The target was a DUF2218 domain-containing protein from Brevibacterium: MTEDNAAVAQTPETPTSPVNHHIPHTVESRALVPTERPGRYGKQLAAHMGRKVPATWDEVTQTGVITFFDEAARARLAATDDGLDMTMTAIDAAALDRFEWVLGIHLIRFGAREDMECHWIRSDGAPGTSQTPHDLEERAKEKAAQKEAAQQQES

The starting binder was a nanobody, numbered sequentially along its chain: QVQLQESGGGLVQAGGSLRLSCAASGSIGEIFFMDWDRQAPGKQRELVATILPGGYKKYADSVKGRFTISRDNAKNTVYLQMNSLKPEDTAVYYCNAEVAGDRGGFYDYWGQGTQVTVSS

Computed backbone of the complex, before any changes:
């Protein structure tokens, strides 16, 4: 009987069933972050993110996986001789942009003492997002300005 | 440094609604993940919902379609709108915020919790 196959093939325009939904990943980017401690930072990223989203780290292979928000994106981490190698796949470019940023900003804050930078490159060779110490400074300034403006409106 | 204050809990009949709030105050760095967790009597604490600054949200399967997480960036406040409440939703609800540190790193802050009780 082929009803299972027919049900799987059909209702694209109706809001989907709440069970077993996932959208294929169609976009990819990579970042290689130079560091002498790629395993330490990879493990730290996986452990930290694992408090919020599914994440694993394999001590034997020195690799990890982080799955973001209903599989909107998935990161694969590998400690290599050249640094921490990260591959991100996502359901679309907006998710790729967002989760490149989430993962990269966490990494460079963990590696702030090394002045780490994270530069993503899309699978077609185009630049992805970047996360740098300068970006951390600019975001801190913006947050402080927003807090100051909100306090002035209250007084 | 950062203090989280939950409010909005209480006693409600099954099928009813509640809105939880969690306001962050103090020396606040950038807030990344904000979560609601809950712990029922005799159970382990579980993640109910999480939200990023860019609006990405995740829910536990048991609350999808009934609960909505949102945040107000100007007030550093996260909300949990809880509709169609069931007795199984009875728990202490805890707020969590992940805050960027000034010198690198991230810190998790937790509120003290607010009780939600759903009677049949």
């Amino acid at each position: 009987m082929t009803e299972d196959n027919a049900a799987v093939a059909q209702t694209p325009e109706t809001p989907t069933s709440p069970v077993n939904h996932h959208i294929p990943h169609t976009v990819e980017s990579r970042a290689l972050v130079p560091t002498e401690r790629p395993g330490r930072y990879g493990k730290q990223l996986a452990a930290h993110m694992g408090r919020k989203v599914p994440a694993t780290w394999d001590e034997v292979t020195q690799t990890g996986v982080i799955t973001f928000f209903d599989e909107a994106a998935r990161a694969r981490l590998a400690a290599t001789d050249d640094g921490l190698d990260m591959t991100m796949t996502a359901i679309d470019a907006a998710a790729l942009d967002r989760f490149e940023w989430v993962l990269g900003i966490h990494l460079i804050r963990f590696g702030a003492r090394e002045d780490m930078e994270c530069h993503w490159i899309r699978s077609d060779g185009a630049p992805g997002t970047s996360q740098t110490p300068h970006d951390l400074e600019e975001r801190a300034k913006e947050k402080a300005a927003q807090k100051e403006a909100a306090q002035q409106q209250e007084s | 440094q950062v203090q989280l204050q939950e409010s909005g809990g209480g006693l409600v009949q099954a099928g009813g609604s509640l809105r939880l709030s969690c306001a962050a105050s103090g020396s606040i760095g950038e807030i990344f993940f904000m979560d609601w967790d809950r712990q029922a009597p005799g159970k382990q604490r579980e993640l109910v919902a999480t939200i990023l600054p860019g609006g990405y949200k995740k829910y536990a399967d048991s609350v999808k379609g009934r609960f909505t997480i949102s945040r107000d960036n100007a007030k550093n406040t996260v909300y949990l709108q809880m509709n169609s409440l069931k007795p199984e939703d009875t728990a202490v609800y805890y707020c969590n915020a992940e805050v960027a540190g000034d010198r690198g790193g991230f810190y998790d802050y937790w509120g003290q919790g607010t009780q939600v009780t759903v009677s049949s």

All structures and binding effects described here were computed, not measured.

## Round 1: Pro53Phe

The Pro53Phe variant was predicted to engage the target more strongly than the starting nanobody did, and it became the running best. The proline, in CDR2, had made no lasting contact with the target. In a shifted pose, the phenylalanine lay against the target's Arg98, Trp101 and Val102, and its backbone formed a hydrogen bond to that arginine. The aromatic ring probably helped by covering a largely nonpolar patch that proline could not reach.

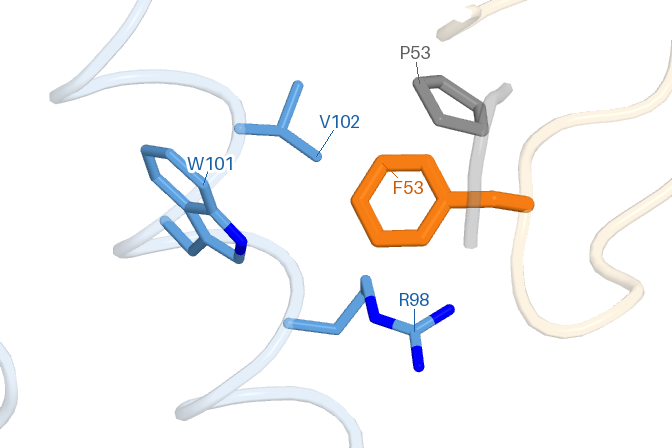
Pro53Phe is shown with the old side chain in gray, the new one in orange, and the target's Arg98, Trp101 and Val102 in blue. Dashes in these pictures mark polar contacts in a single prediction; a bond that most other predictions lack is treated as absent in the text.

## Round 2: Phe53Pro/Lys57Tyr/Gly105Asn

The binding prediction for Phe53Pro/Lys57Tyr/Gly105Asn was a loss, so the running best stood. The restored proline kept the backbone hydrogen bond to the target's Arg98 but gave up the ring's packing. In CDR3, Asn105 lost the backbone hydrogen bond that glycine had made with the target's Arg109.

As the pose moved, Tyr57 reached the target's Thr14, and the binder's Phe106 picked up the target's His48 and Phe110. These additions apparently did not make up for the losses.

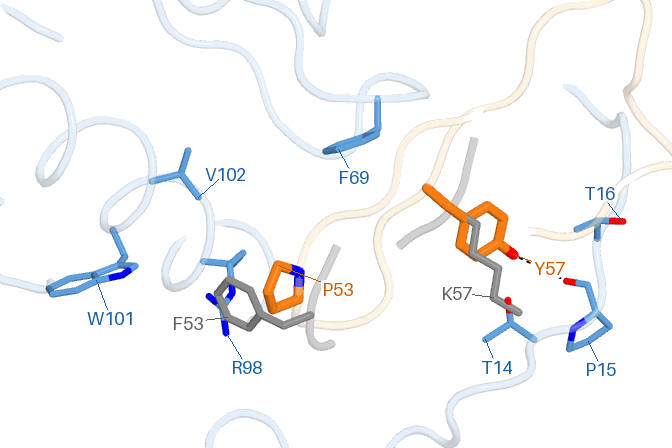
Lys57Tyr and Phe53Pro are shown with target residues including Thr14, Phe69, Arg98 and Trp101.

## Round 3: Phe32Ser/Phe33Val/Phe53Ile

With Phe32Ser/Phe33Val/Phe53Ile, the complex was predicted to form far less readily, and the swaps were dropped. In CDR1, Phe32 had rested on the target's Ile105 and His106, and Phe33 on its Lys52 and Phe69. The variant could not be placed reliably, leaving its contacts unknown. Removing both rings along with that of Phe53 probably stripped away too much nonpolar surface, though no swap could be blamed individually.

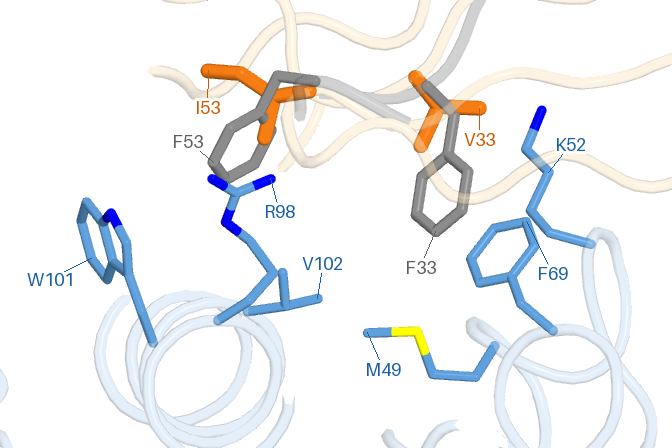
Phe53Ile and Phe33Val are laid onto the earlier pose, near the target's Met49, Lys52, Phe69, Arg98, Trp101 and Val102.

## Round 4: Gly54Ala/Tyr56Leu/Asp108Gly

Gly54Ala/Tyr56Leu/Asp108Gly seemed to hurt predicted binding badly and was not kept. In the running best, Tyr56 of CDR2 nestled among the target's Phe69, Ala72, Arg98 and Phe99, while Gly54 only grazed that arginine. Asp108 of CDR3 formed a salt bridge with the target's Arg51. No dependable pose emerged for the variant, but losing an aromatic ring and a charge pair together was a plausible cause.

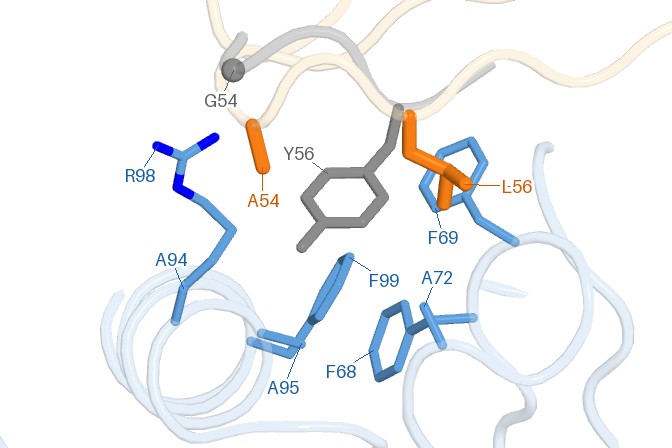
Tyr56Leu and Gly54Ala are overlaid on the earlier pose, with target residues including Phe69, Ala72, Arg98 and Phe99.

## Round 5: Phe53Leu/Gly101His/Phe106Leu

The Phe53Leu/Gly101His/Phe106Leu variant was predicted to engage the target far less strongly than the running best did, and was set aside. In CDR3, the backbone of Gly101 had hydrogen-bonded to the target's Arg109, and Phe106 had leaned on the target's His106 and Arg109. Histidine may have disturbed the loop, or the leucines may have fitted less well than the rings. The variant's placement was too uncertain to tell.

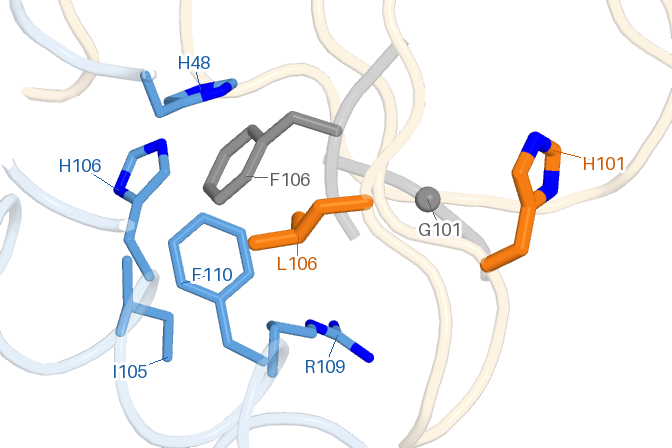
Phe106Leu and Gly101His are shown with the target's His48, Ile105, His106, Arg109 and Phe110.

## Round 6: Ala100Gly/Gly104Pro/Gly105Asn

The computed result for Ala100Gly/Gly104Pro/Gly105Asn was a large loss of binding, leaving the running best unchanged. These CDR3 positions had all met the target's Arg109: Ala100 by packing, Gly104 by a light touch and Gly105 by a hydrogen bond between backbones. The variant had no trustworthy pose. Glycine allows backbone angles that other residues, especially proline, disfavor, so the loop may have lost the shape that fitted this arginine.

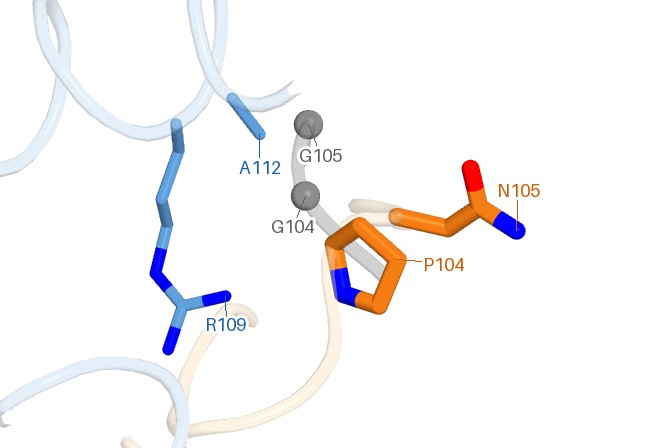
Gly105Asn and Gly104Pro are laid onto the earlier pose beside the target's Arg109 and Ala112.

## Round 7: Asn96Asp

After Asn96Asp, the complex was expected to form far less readily, so asparagine stayed. Asn96, at the base of CDR3, had hydrogen-bonded to the target's Lys52. An aspartate might seem a natural partner for lysine, yet the variant could not be positioned with confidence. The binder's Asp35 had paired with that lysine from the start, and another negative charge close by may have cost more in repulsion and lost hydration than it returned.

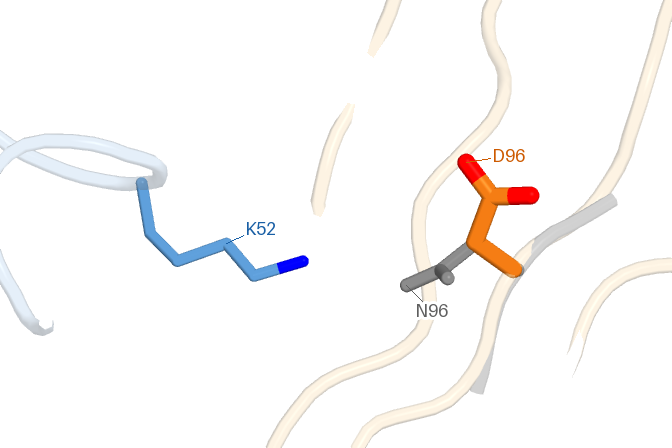
Asn96Asp is overlaid on the earlier pose next to the target's Lys52.

## Round 8: Phe106Trp

Phe106Trp appeared to do great harm to modelled binding and was discarded. The phenylalanine had sat against the target's His106 and Arg109, whereas the tryptophan variant gave no reliable arrangement. Because this swap came alone, the loss could be assigned to it. The larger ring system may not have fitted between CDR3 and the target helix.

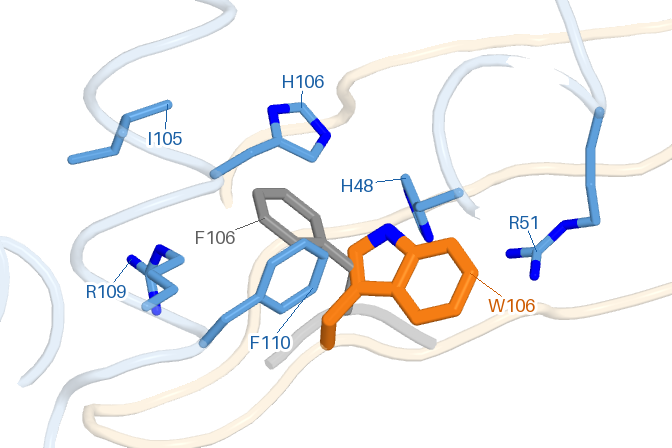
Phe106Trp is laid onto the earlier pose among the target's His48, Arg51, Ile105, His106, Arg109 and Phe110.

## Round 9: Lys57Ala

The Lys57Ala variant was predicted to engage the target more strongly than the running best did, and took its place. Lys57 in CDR2 had only brushed the target's Phe69 and Asp70. Alanine kept a faint contact with that phenylalanine, and the pose shifted. These contacts did not explain the gain.

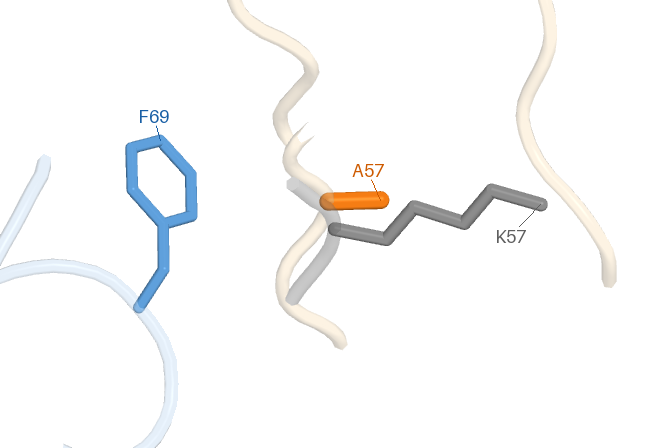
Lys57Ala is shown beside the target's Phe69.

## Round 10: Lys58Arg

The binding prediction for Lys58Arg was a gain, and the swap joined Pro53Phe and Lys57Ala in the running best. This CDR2 lysine had lain against the target's Phe69. In an adjusted pose, arginine kept that contact, extended to the target's Val53 and Pro54, and hydrogen-bonded to the backbone of its Lys52. Arginine's flat end group can both pack and donate hydrogen bonds, which probably suited this junction of helix and loop.

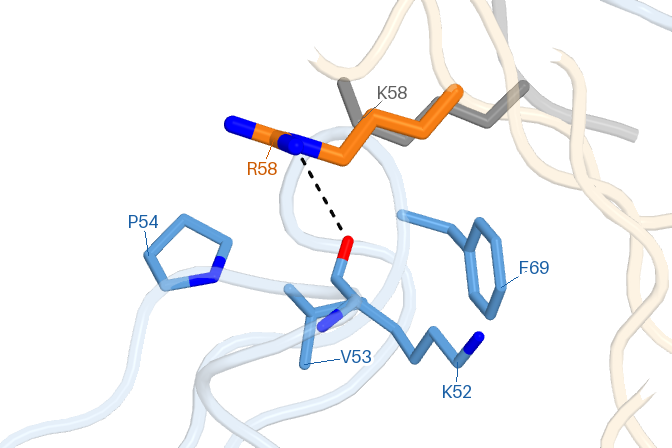
Lys58Arg is shown with the target's Lys52, Val53, Pro54 and Phe69.

## Round 11: Gly54Asn/Arg58Tyr/Phe106Tyr

With Gly54Asn/Arg58Tyr/Phe106Tyr, the modelled complex formed far less readily, and the running best stood. Tyr58 retained only the contact with the target's Phe69, giving up what arginine had added. Asn54, like glycine, merely skimmed the target's Arg98, while Tyr106 added the target's His48 to its neighbors.

The pose also moved. Despite some new packing elsewhere, the binder's Phe33 left the target's Phe69, its Leu52 left the target's Phe99, and its Phe53 lost the backbone hydrogen bond. The damage thus seemed spread across the interface and could not be traced to one swap.

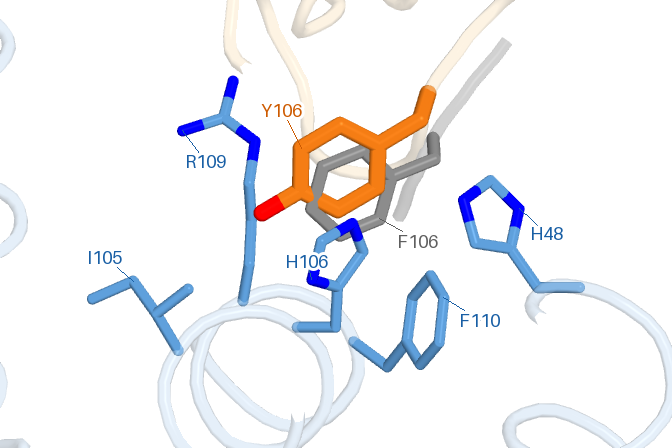
Phe106Tyr is shown with the target's His48, Ile105, His106, Arg109 and Phe110.

## Round 12: Asp35Lys

Asp35Lys seemed to hurt predicted binding severely and was not carried forward. Asp35 in CDR1 had formed a salt bridge with the target's Lys52. The new lysine instead hydrogen-bonded to the backbone of the target's Arg51, and the binder's Arg58 and Asn96 both lost their hydrogen bonds to Lys52. Reversing the charge probably broke up the polar network around that target lysine, outweighing new packing by the binder's Phe33 and Glu98.

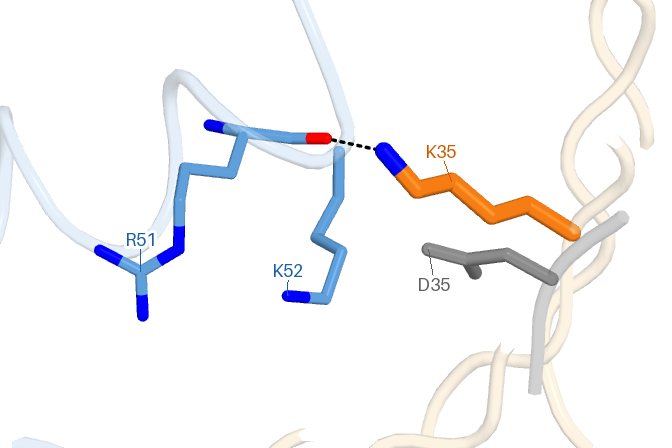
Asp35Lys is shown beside the target's Arg51 and Lys52.

## Round 13: Leu52Gly/Gly104Ala/Phe106Gly

The Leu52Gly/Gly104Ala/Phe106Gly variant was expected to engage the target far less strongly than the running best did, and was dropped. Leu52 in CDR2 had fitted among the target's Phe69, Arg98, Phe99 and Val102. Phe106 had covered the target's His106, Arg109 and Phe110, while Gly104 made only glancing contact. No convincing pose was found, but deleting two nonpolar side chains probably left gaps and loosened both loops.

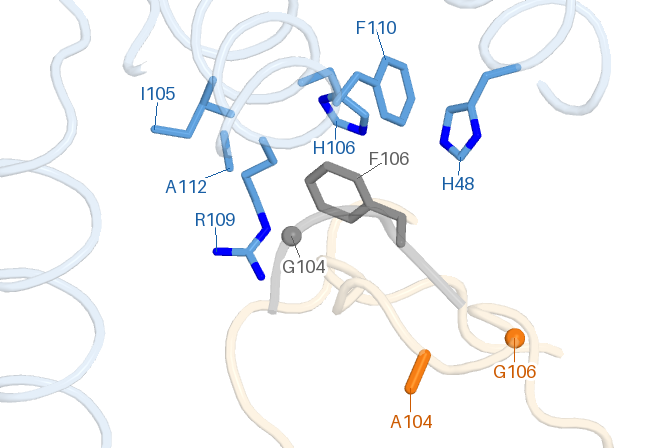
Phe106Gly and Gly104Ala are overlaid on the earlier pose, with target residues including His106, Arg109, Phe110 and Ala112.

## Round 14: Phe106Val

The computed result for Phe106Val was essentially no change in binding, so the running best kept its phenylalanine. Valine still touched the target's His106 but no longer its Arg109 or Phe110, while the binder's Phe53 regained contact with the target's Trp101. An aromatic ring thus seemed dispensable here: the position tolerated a smaller nonpolar residue much better than it had tolerated tryptophan.

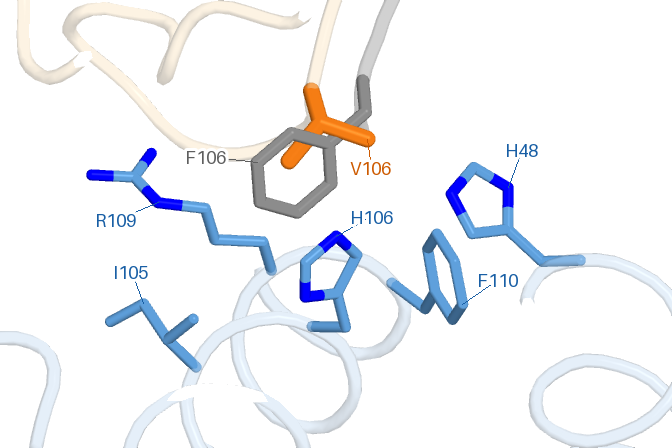
Phe106Val is shown with the target's His48, Ile105, His106, Arg109 and Phe110.

## Round 15: Gly29Leu/Gly55Asp/Phe106Val

With Gly29Leu/Gly55Asp/Phe106Val, the complex was predicted to form more readily, and this variant became the running best. In CDR1, Gly29 had scarcely reached the target's Lys143, whereas leucine settled against the target's Leu136, Glu137 and Ala140. The neighboring Glu30 gained contact with the target's Leu136 and a salt bridge to its Lys143. In CDR2, where Gly55 had lacked a steady partner, aspartate formed a salt bridge with the target's Arg98.

Val106 this time kept all the phenylalanine's partners. The binder's Phe53 gained the target's Trp101 but lost its backbone hydrogen bond, and Arg58 slipped off the target's Pro54. Since Phe106Val alone had been neutral, the benefit probably involved one or both glycine swaps, though neither was tried separately.

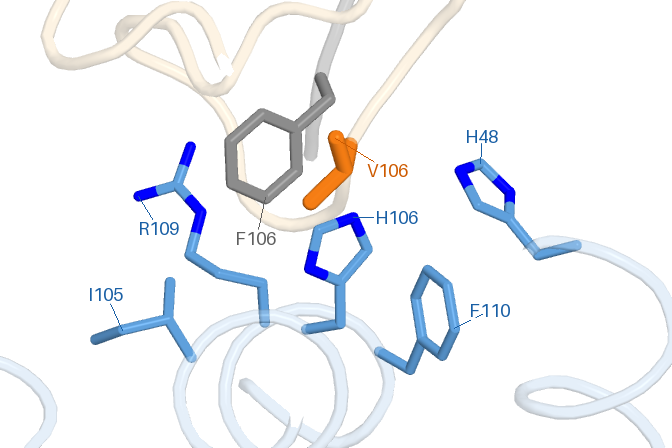
Phe106Val is shown among the target's His48, Ile105, His106, Arg109 and Phe110.

## What the predictions favored

The best design overall carried Gly29Leu/Pro53Phe/Gly55Asp/Lys57Ala/Lys58Arg/Phe106Val and was predicted to bind far better than the starting nanobody.

Its sequence was: QVQLQESGGGLVQAGGSLRLSCAASGSILEIFFMDWDRQAPGKQRELVATILFGDYARYADSVKGRFTISRDNAKNTVYLQMNSLKPEDTAVYYCNAEVAGDRGGVYDYWGQGTQVTVSS

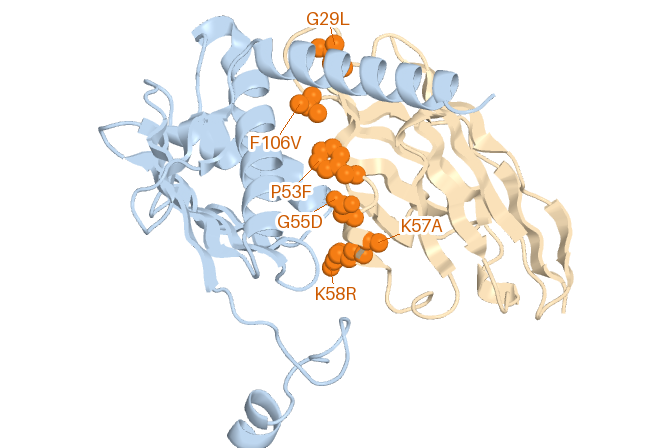
The whole final complex is shown with the target in pale blue, the binder in pale orange and the side chains that differ from the start as orange spheres.

The predictions favored large nonpolar side chains over the target's Phe69 and its helical surface from Arg98 to His106. The binder supplied these through Phe32, Phe33, Leu52, Phe53 and Tyr56, although only Phe53 was tested alone.

Around the target's basic residues, they favored precisely placed polar partners. Its Lys52 was best served by the binder's Asp35, a neutral Asn96 and an Arg58 that reached the target backbone. The binder's Glu30, Asp55 and Asp108 added salt bridges and Leu29 extended the packing, but their separate contributions remained unknown. Alanine did better than lysine at binder position 57, and either valine or phenylalanine served at 106.

The changes to avoid, by these predictions, were lysine at binder position 35, aspartate at 96 and tryptophan at 106. So were combinations that removed several nonpolar side chains or replaced the CDR3 glycines lying along the target's Arg109.